The binder covers a long, mostly hydrophobic surface of its target, an RNA polymerase sigma-70 region 2 domain-containing protein from Neobacillus. Aromatic and aliphatic side chains from several helices and a connecting loop make up most of it, with polar groups at one end. The binder has 83 residues and meets this surface with two helices and the loop between them.

Target sequence: MELDHSYVSNHVPQEFVQLVSYFYSDAKTIEEFWHMTQIAAYKYNSENETDQMQKIAIEAFKQLIRKLKSTKAVRNPIAYFYGVLQNKFMRRFYDELDGEYGVLPGSMANDSWIHSMFMAYYEDKL

Starting binder: SKLLEKYKKDLEKYKEEDKKLVEEIMEKYSHAKSPGDLTEKELEDLYADFKELVKLIFKIKETALKIVQEEKKEKRREEKRNQ

Co-folded model of the target and the binder:
């Protein structure tokens, strides 16, 4: 039998271990899910935000589980999980840039109908 | 480094292009109070302008990410030299 979740490295957040262990019982699989989280966080400059990393990892794992329950088309759960992580960390990074640089929506703040149309267009492209 | 300097110049260029395009859009359609005031051709042109604006926004975001990653590489290089 593979080593169970009680052997997971202590650097993996306990709440994440508890959640993932309901679906994947072996320590190596749980650690792989967390490793994917660390890789995605590093890509988008979030590796030092421990609370946000945990929050996003939990959200992404819940999304994976919902997907697995709704379809049998997921052939590689780890890859799907990483894709979800990458999108969540990317959106967070880009949202922070929108606030910092004021690119949009703030740059069109004085024209509500053009701004509104652009935001609908932009959200469809995200 | 030279690469970091290049990315910072690119970012400033794209930000200026974004600002100019937004100003152009707002001026071009200043006669209209709603999309219903636009001709079909003007509406098509507005969506073409939106497409270009999205491209600029993503260029800005991608360049900002490259700057962050390059700054991390410079910091790691400096830390290794100090060991």
């Amino acid at each position: 039998m593979e080593l169970d979740h009680s052997y997971v490295s202590n650097h993996v957040p306990q709440e994440f271990v508890q959640l993932v262990s309901y679906f994947y019982s072996d320590a190596k699989t749980i650690e792989e899910f967390w490793h994917m989280t660390q890789i995605a966080a590093y890509k988008y400059n979030s590796e030092n935000e421990t609370d946000q990393m945990q929050k996003i990892a939990i959200e992404a794992f819940k999304q994976l589980i919902r997907k697995l329950k709704s379809t049998k088309a997921v052939r590689n759960p780890i890859a799907y999980f990483y894709g979800v992580l990458q999108n969540k960390f990317m959106r967070r990074f880009y949202d922070e840039l929108d606030g910092e640089y004021g690119v949009l929506p703030g740059s069109m703040a004085n024209d509500s109908w053009i701004h509104s149309m652009f935001m609908a267009y932009y959200e469809d492209k995200l | 480094s030279k690469l970091l300097e290049k990315y910072k110049k690119d970012l400033e260029k794209y930000k200026e292009e974004d600002k100019k395009l937004v100003e152009e859009i707002m001026e071009k359609y200043s006669h209209a109070k709603s999309p219903g005031d636009l001709t079909e051709k003007e509406l098509e042109d507005l969506y073409a302008d939106f497409k270009e604006l999205v491209k600029l926004i993503f260029k800005i975001k991608e360049t900002a990410l490259k700057i962050v990653q390059e700054e991390k590489k410079e910091k790691r290089r400096e830390e290794k030299r100090n060991q």

All structures and binding effects here are computed, and none has been tested experimentally. Each mutant is built on, and compared with, the best design so far, which I call the current lead. Substitutions are always in the binder.

## Mutant 1: K61L/A64L

For binding to the target, K61L/A64L is predicted to be about neutral. On helix 2, K61 lies against target Y94 and L97, forms a salt bridge with D98 and hydrogen-bonds to Y122. Leucine gives up the polar bonds but adds target V103, while L64 touches target L97 as alanine does. Extra hydrophobic contact may offset the lost bonds. The starting design remains the lead.

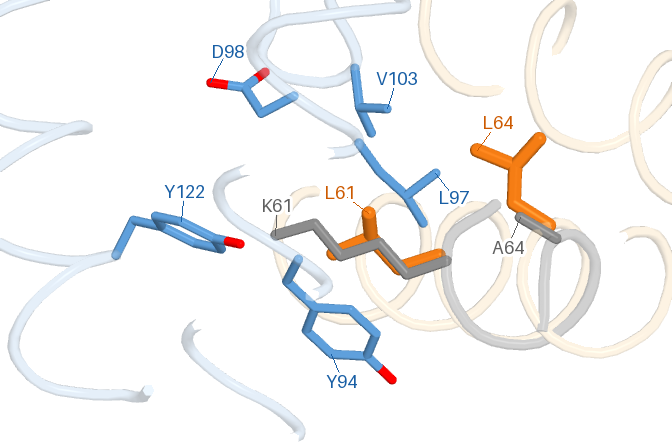
K61L/A64L near target Y94, L97, D98, V103 and Y122, with old side chains gray, new ones orange and target residues blue. These views use one predicted model apiece and draw its polar contacts as dashes; the discussion ignores those that don't recur across predictions.

## Mutant 2: M26D

Next is M26D, which neither helps nor hurts predicted binding appreciably. The helix 1 methionine rests on target M108 and I114, and aspartate keeps only M108. Tolerating a short, charged replacement suggests that this contact contributes little. The lead is unchanged.

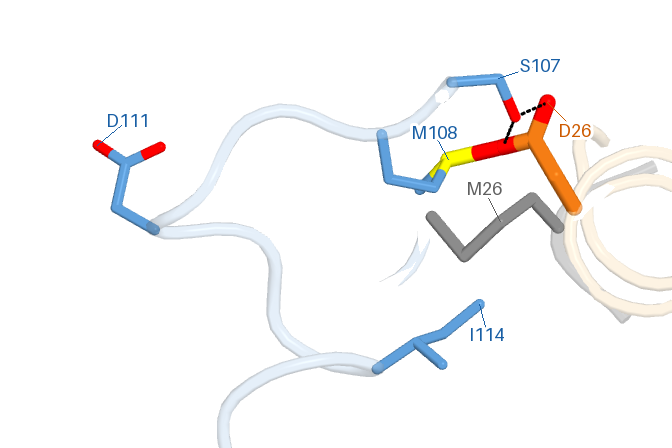
M26D beside target M108 and I114.

## Mutant 3: K51D

For the K51D variant, modelled binding improves. Lysine at this helix 2 position only grazes target Y121, whereas aspartate hydrogen-bonds to it. A short carboxylate is a good acceptor for a tyrosine hydroxyl, which plausibly explains the gain. Binder D18 and V22 also pick up target P105, though a few contacts fade elsewhere. This becomes the current lead.

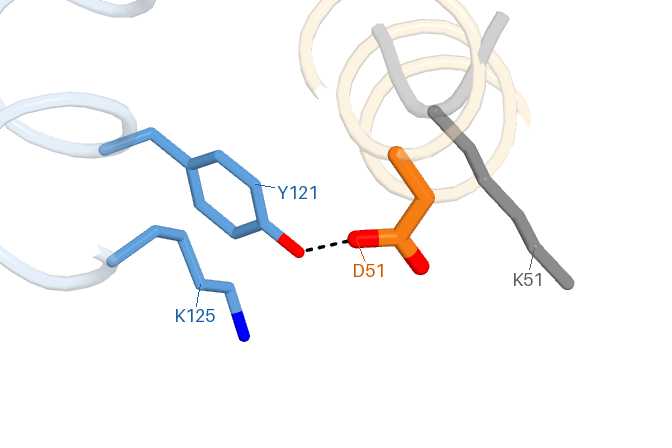
K51D with target Y121 and K125.

## Mutant 4: D18N/V22F

When it comes to D18N/V22F, predicted binding stays about where it was. On helix 1, N18 trades contact with target P105 for a hydrogen bond to the V103 backbone. Position 22 moves from target P105 and M108 to L104 and H115. The contacts seem rearranged with no net gain, and neither substitution is kept.

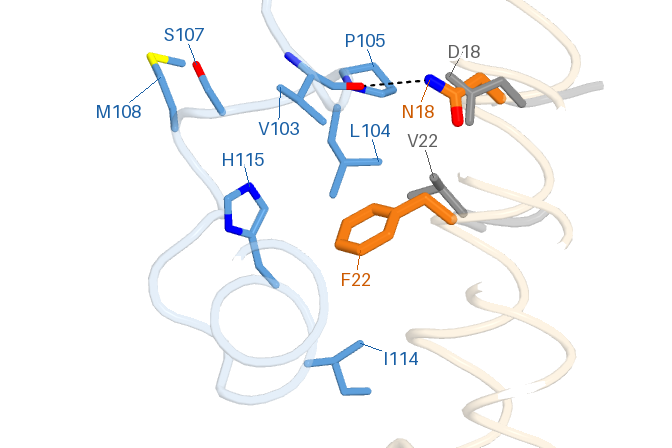
D18N/V22F near target V103, L104, P105, M108 and H115.

## Mutant 5: Y47W/K61R

The Y47W/K61R form is expected to grip the target less tightly. Binder W47 covers target M117 and Y121 just as tyrosine does. R61 retains the bonds to target D98 and Y122 but loses L97, and binder F58 slips off target Y94. Poorer packing around 61 could be responsible, although the tryptophan may contribute. The K51D design stays ahead.

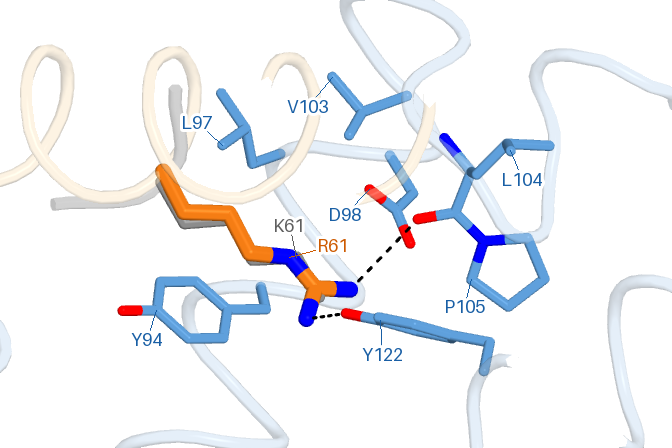
K61R among target Y94, L97, D98 and Y122.

## Mutant 6: K15L

For binding to the target, K15L is computed to be detrimental. In the current lead, this helix 1 lysine has no consistent target partner, and leucine merely brushes target V103. The new hydrophobic group finds little to cover, but the contacts don't really explain the drop. The mutant is set aside.

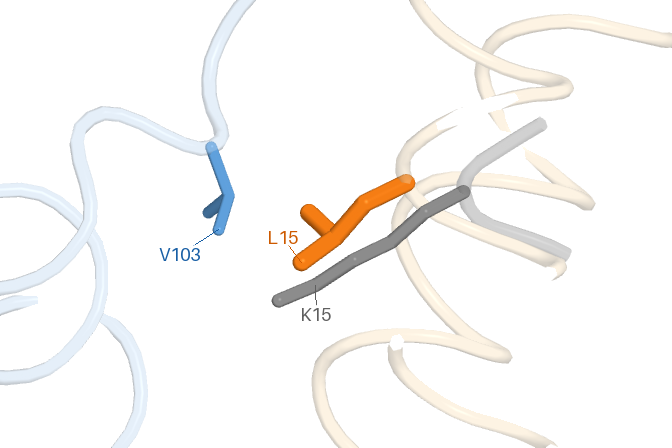
K15L near target V103.

## Mutant 7: E23Q/Y29F/E62D

The combination E23Q/Y29F/E62D hurts predicted binding. All three positions are peripheral. On helix 1, Q23 loses a faint contact with target S107, and F29 still skims I114 but no longer W113. On helix 2, D62 stays at the fringe of target Y94. Binder F58 loses Y94 while I57 gains V103, leaving no clear culprit. None is kept.

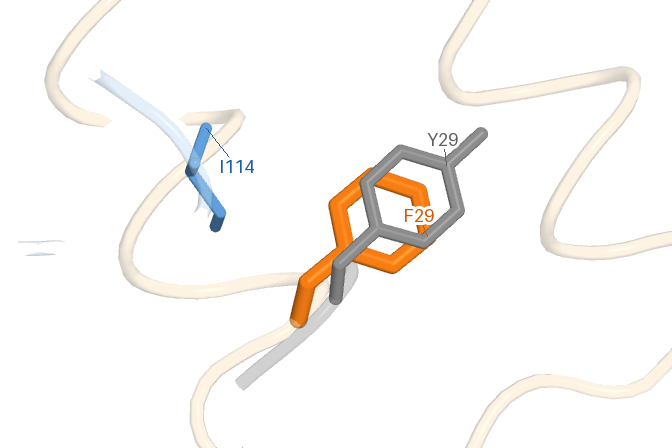
Y29F beside target I114.

## Mutant 8: F50Q/K72R

For the F50Q/K72R variant, modelled binding deteriorates sharply. F50 sits in helix 2 against target I114, M117, F118 and Y121. Glutamine loses I114 and M117 and puts a polar amide in hydrophobic surroundings. Farther along, R72 keeps the lysine's interactions with target Y42 and E47 and adds a hydrogen bond to N45. That makes F50Q the likelier cause, though it isn't tested alone. The lead stands.

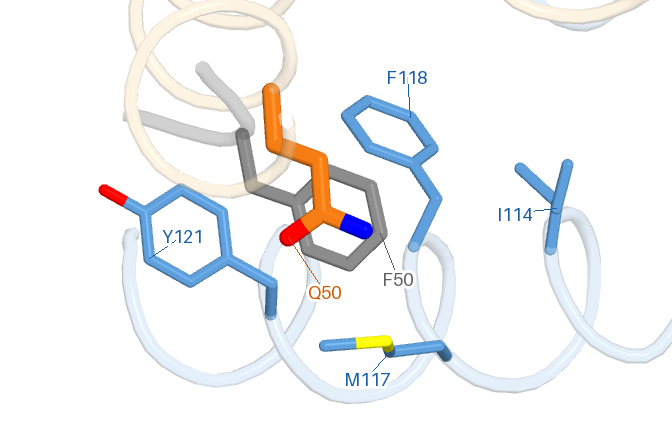
F50Q against target I114, M117, F118 and Y121.

## Mutant 9: L38F/E62R

With L38F/E62R, predicted binding gets worse. In the binder's loop, F38 leans on target W113 as leucine does, and R62 is as marginal to target Y94 as glutamate. Neither larger side chain finds a new partner, and binder V22 loses target P105. The cause is unclear from these contacts, and both substitutions are dropped.

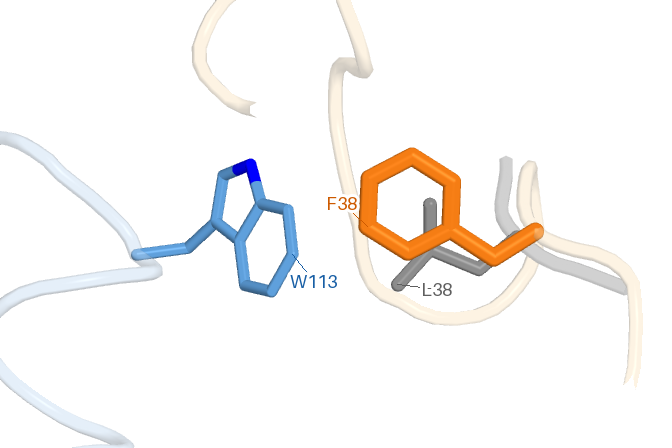
L38F next to target W113.

## Mutant 10: L53A

The L53A form is expected to hold the target less tightly. This helix 2 leucine spans target L104 and F118, while alanine reaches only F118. Binder D18 and F58 also lose target P105 and Y94, respectively. Shortening the side chain probably leaves a gap in the hydrophobic packing, so L53 stays.

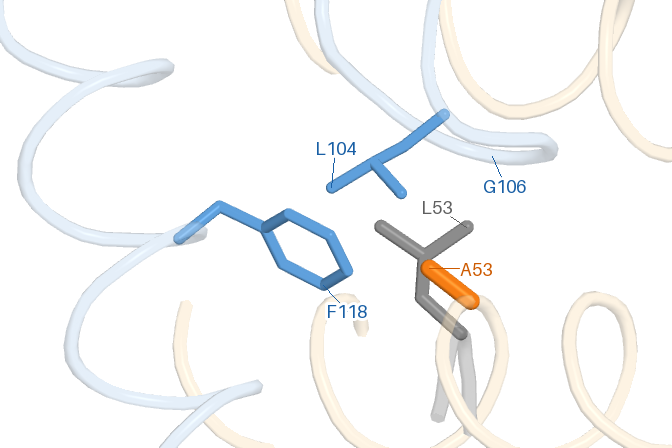
L53A with target L104 and F118.

## Mutant 11: K15L/K61Y

For binding to the target, K15L/K61Y is predicted to be beneficial. L15 now rests on target Y101. Y61 gives up the lysine's bonds to target D98 and Y122 but lies across Y94, L97 and V103. Nearby, binder I57 exchanges target Y122 for V103 and L104.

Since K15L alone scores as a loss in predicted binding, the tyrosine probably drives the gain, either directly or by helping L15 settle. Leucine at 61 reaches the same partners in mutant 1 without a net gain, so the broad ring may matter. Both substitutions enter the current lead.

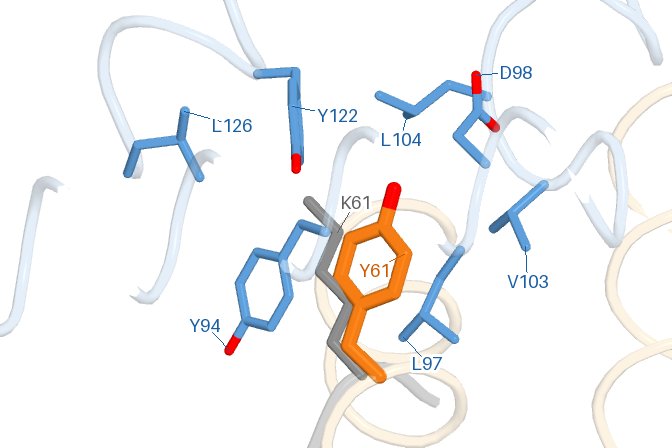
K61Y among target Y94, L97, D98, V103 and Y122.

## Mutant 12: V68Y

Next comes V68Y, which hurts modelled binding. The helix 2 valine sits against target N45 and F93. Tyrosine keeps these, adds L97 and hydrogen-bonds to E100, but binder K72 loses its bond to the target Y42 backbone. The larger ring may disturb its neighbours, a reminder that added contacts need not mean a better fit. V68 is retained.

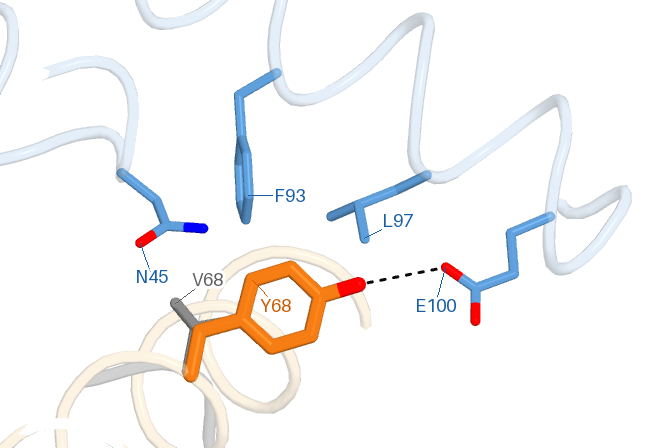
V68Y with target N45, F93, L97 and E100.

## Mutant 13: K72T

For the K72T variant, predicted binding deteriorates. Late in helix 2, K72 lies along target Y42, hydrogen-bonds to its backbone and forms a salt bridge with E47. Threonine only skims target N45, and binder Q69 also loses its bond to Y42. Binder R76 takes over pairing with E47, apparently without making up the loss. Length and positive charge both seem useful, and K72 stays.

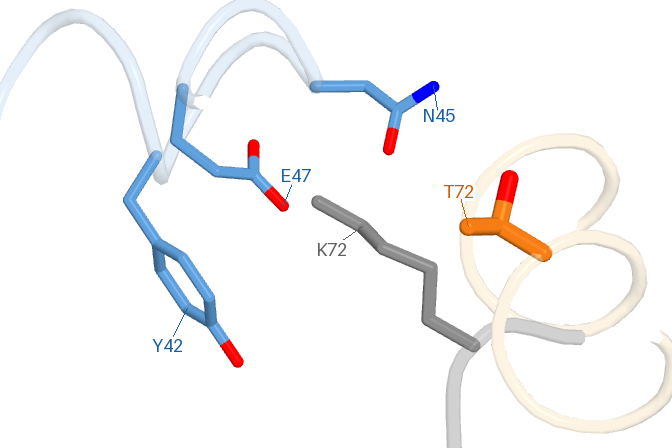
K72T near target Y42, N45 and E47.

## Mutant 14: D51E/Y61R

As for D51E/Y61R, computed binding gets worse. The longer E51 loses the hydrogen bond to target Y121. R61 gains one to target Y122 but lets go of L97 and V103, and the surrounding helix 2 packing thins. Both substitutions undo features of earlier gains, so either could be responsible. The current lead keeps D51 and Y61.

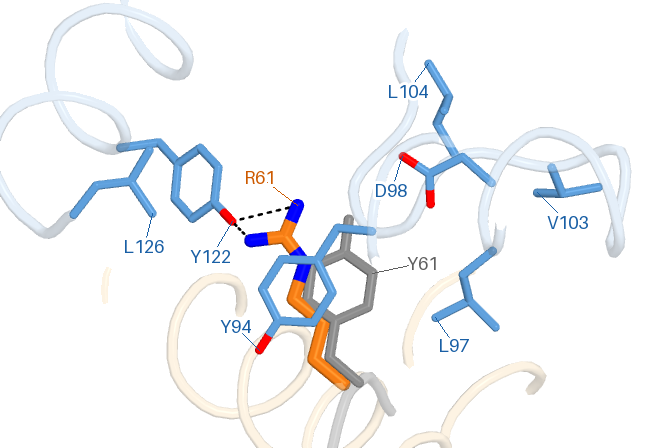
Y61R among target Y94, L97, V103 and Y122.

## Mutant 15: P35L/F50L/F58Y

The P35L/F50L/F58Y form is expected to grip the target far less tightly. L35 preserves the loop's contacts with target W113 and M117. L50 loses target I114, and Y58 exchanges packing against target Y122 for a hydrogen bond to the L126 backbone. Both F50 replacements lose I114 and accompany large drops, which points toward that position without clearing the other substitutions. None carries forward.

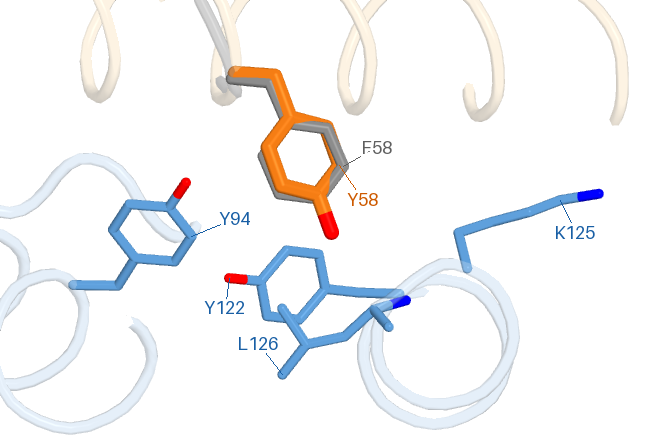
F58Y with target Y94, Y122 and L126.

## Mutant 16: A32L/F58D

For binding to the target, A32L/F58D is predicted to be detrimental. Loop residue 32 keeps its backbone hydrogen bond to target W113, although binder P35 loses target M117. F58 nestles among target Y94, Y122 and L126, whereas aspartate scarcely reaches Y122. Replacing that ring with a small charged group is the more likely problem. The lead is unchanged.

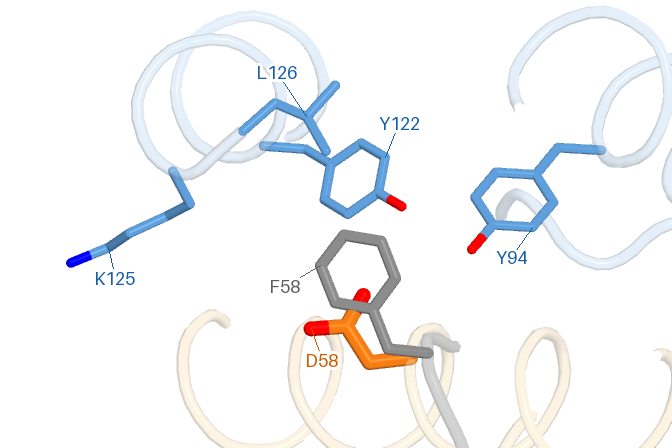
F58D near target Y94, Y122 and L126.

## Mutant 17: K33F/S34V

The pair K33F/S34V makes little difference to modelled binding. Both loop positions start at the edge of target W113. F33 gains a hydrogen bond to it through the backbone, which needs no particular side chain, and V34 remains marginal. Extra hydrophobicity seems to buy little here, and neither is adopted.

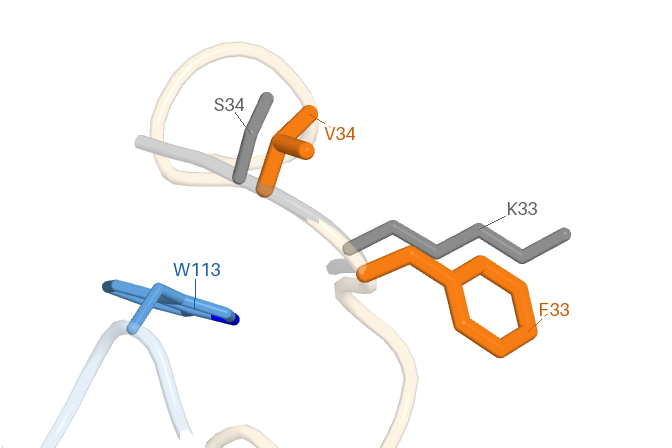
K33F/S34V beside target W113.

## Mutant 18: D18N/E44K/L46F

For the D18N/E44K/L46F variant, predicted binding improves. On helix 2, F46 keeps the leucine's contacts with target W113 and M117 and extends to I114, though binder L38 loses W113. N18 again hydrogen-bonds to the target V103 backbone, plausibly because its amide can donate where aspartate cannot. Binder position 44 has no lasting target contact with either charge.

Fuller packing by F46 is an attractive explanation, especially as D18N brings no net gain alongside V22F, but no substitution is isolated. All three join the current lead.

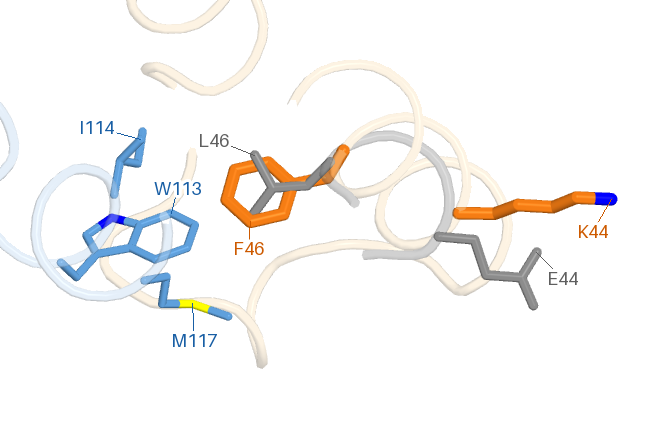
E44K/L46F, with target W113, I114 and M117.

## Mutant 19: I25S/M26K/A32G

When it comes to I25S/M26K/A32G, predicted binding gets worse. Position 25 is marginal before and after. K26 gives up packing against target M108 and I114 for glancing contacts around S107 to A109, and G32 loses the backbone bond to target W113. Given the tolerance for M26D, a more flexible loop is a reasonable suspect, though lysine or serine could also contribute. The mutant is not kept.

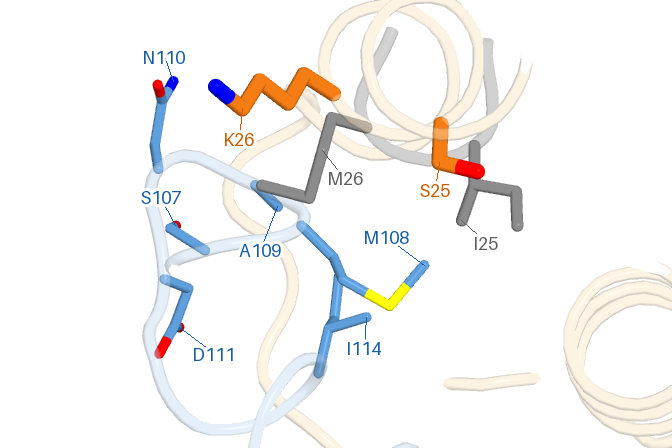
I25S/M26K near target S107, M108, A109 and I114.

## What this target wants

The best design overall is mutant 18, carrying K15L/D18N/E44K/L46F/K51D/K61Y. Its predicted binding is far better than the starting design's, and its interface is modelled with confidence.

Final binder: SKLLEKYKKDLEKYLEENKKLVEEIMEKYSHAKSPGDLTEKELKDFYADFDELVKLIFKIYETALKIVQEEKKEKRREEKRNQ

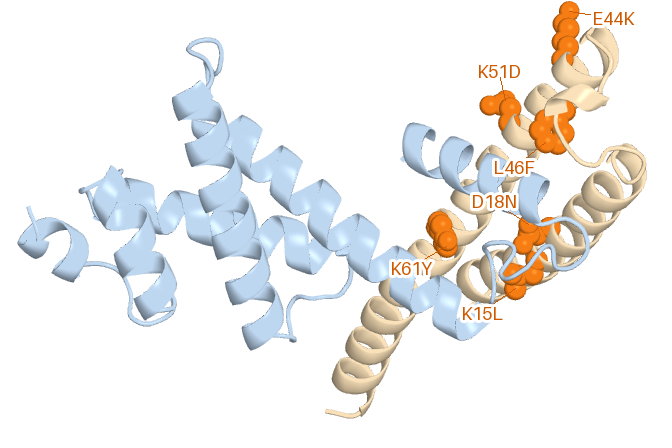
The final complex, with the target pale blue, the binder pale orange and side chains that differ from the start as orange spheres.

The predictions favor a continuous hydrophobic face on helix 2. Binder F46, Y47 and F50, helped by loop residue P35, cover the target's W113, I114, M117, F118 and Y121. Binder L53, V54 and I57 continue that face across target F118 and toward V103 and L104. Binder F58 and Y61 then lay rings against the patch formed by target Y94, L97, V103 and Y122. Phenylalanine at 50 looks especially important, although its replacements always come with other changes.

Around that core, the models favor well-placed polar groups: a short acceptor at binder 51 for target Y121, and a long cation at 72 for target E47. The best design also hydrogen-bonds through N18 to the target V103 backbone, and through the A32 backbone to target W113. Leucine at 15 is supported only together with Y61.

The predictions argue against shrinking binder L53 or K72 and against enlarging V68 to tyrosine. Less directly, they disfavor smaller or more polar residues at 50 and 58, arginine at 61 and glycine at 32. Added bulk at binder 22, 33, 34 or 38 shows no predicted benefit in the combinations tried.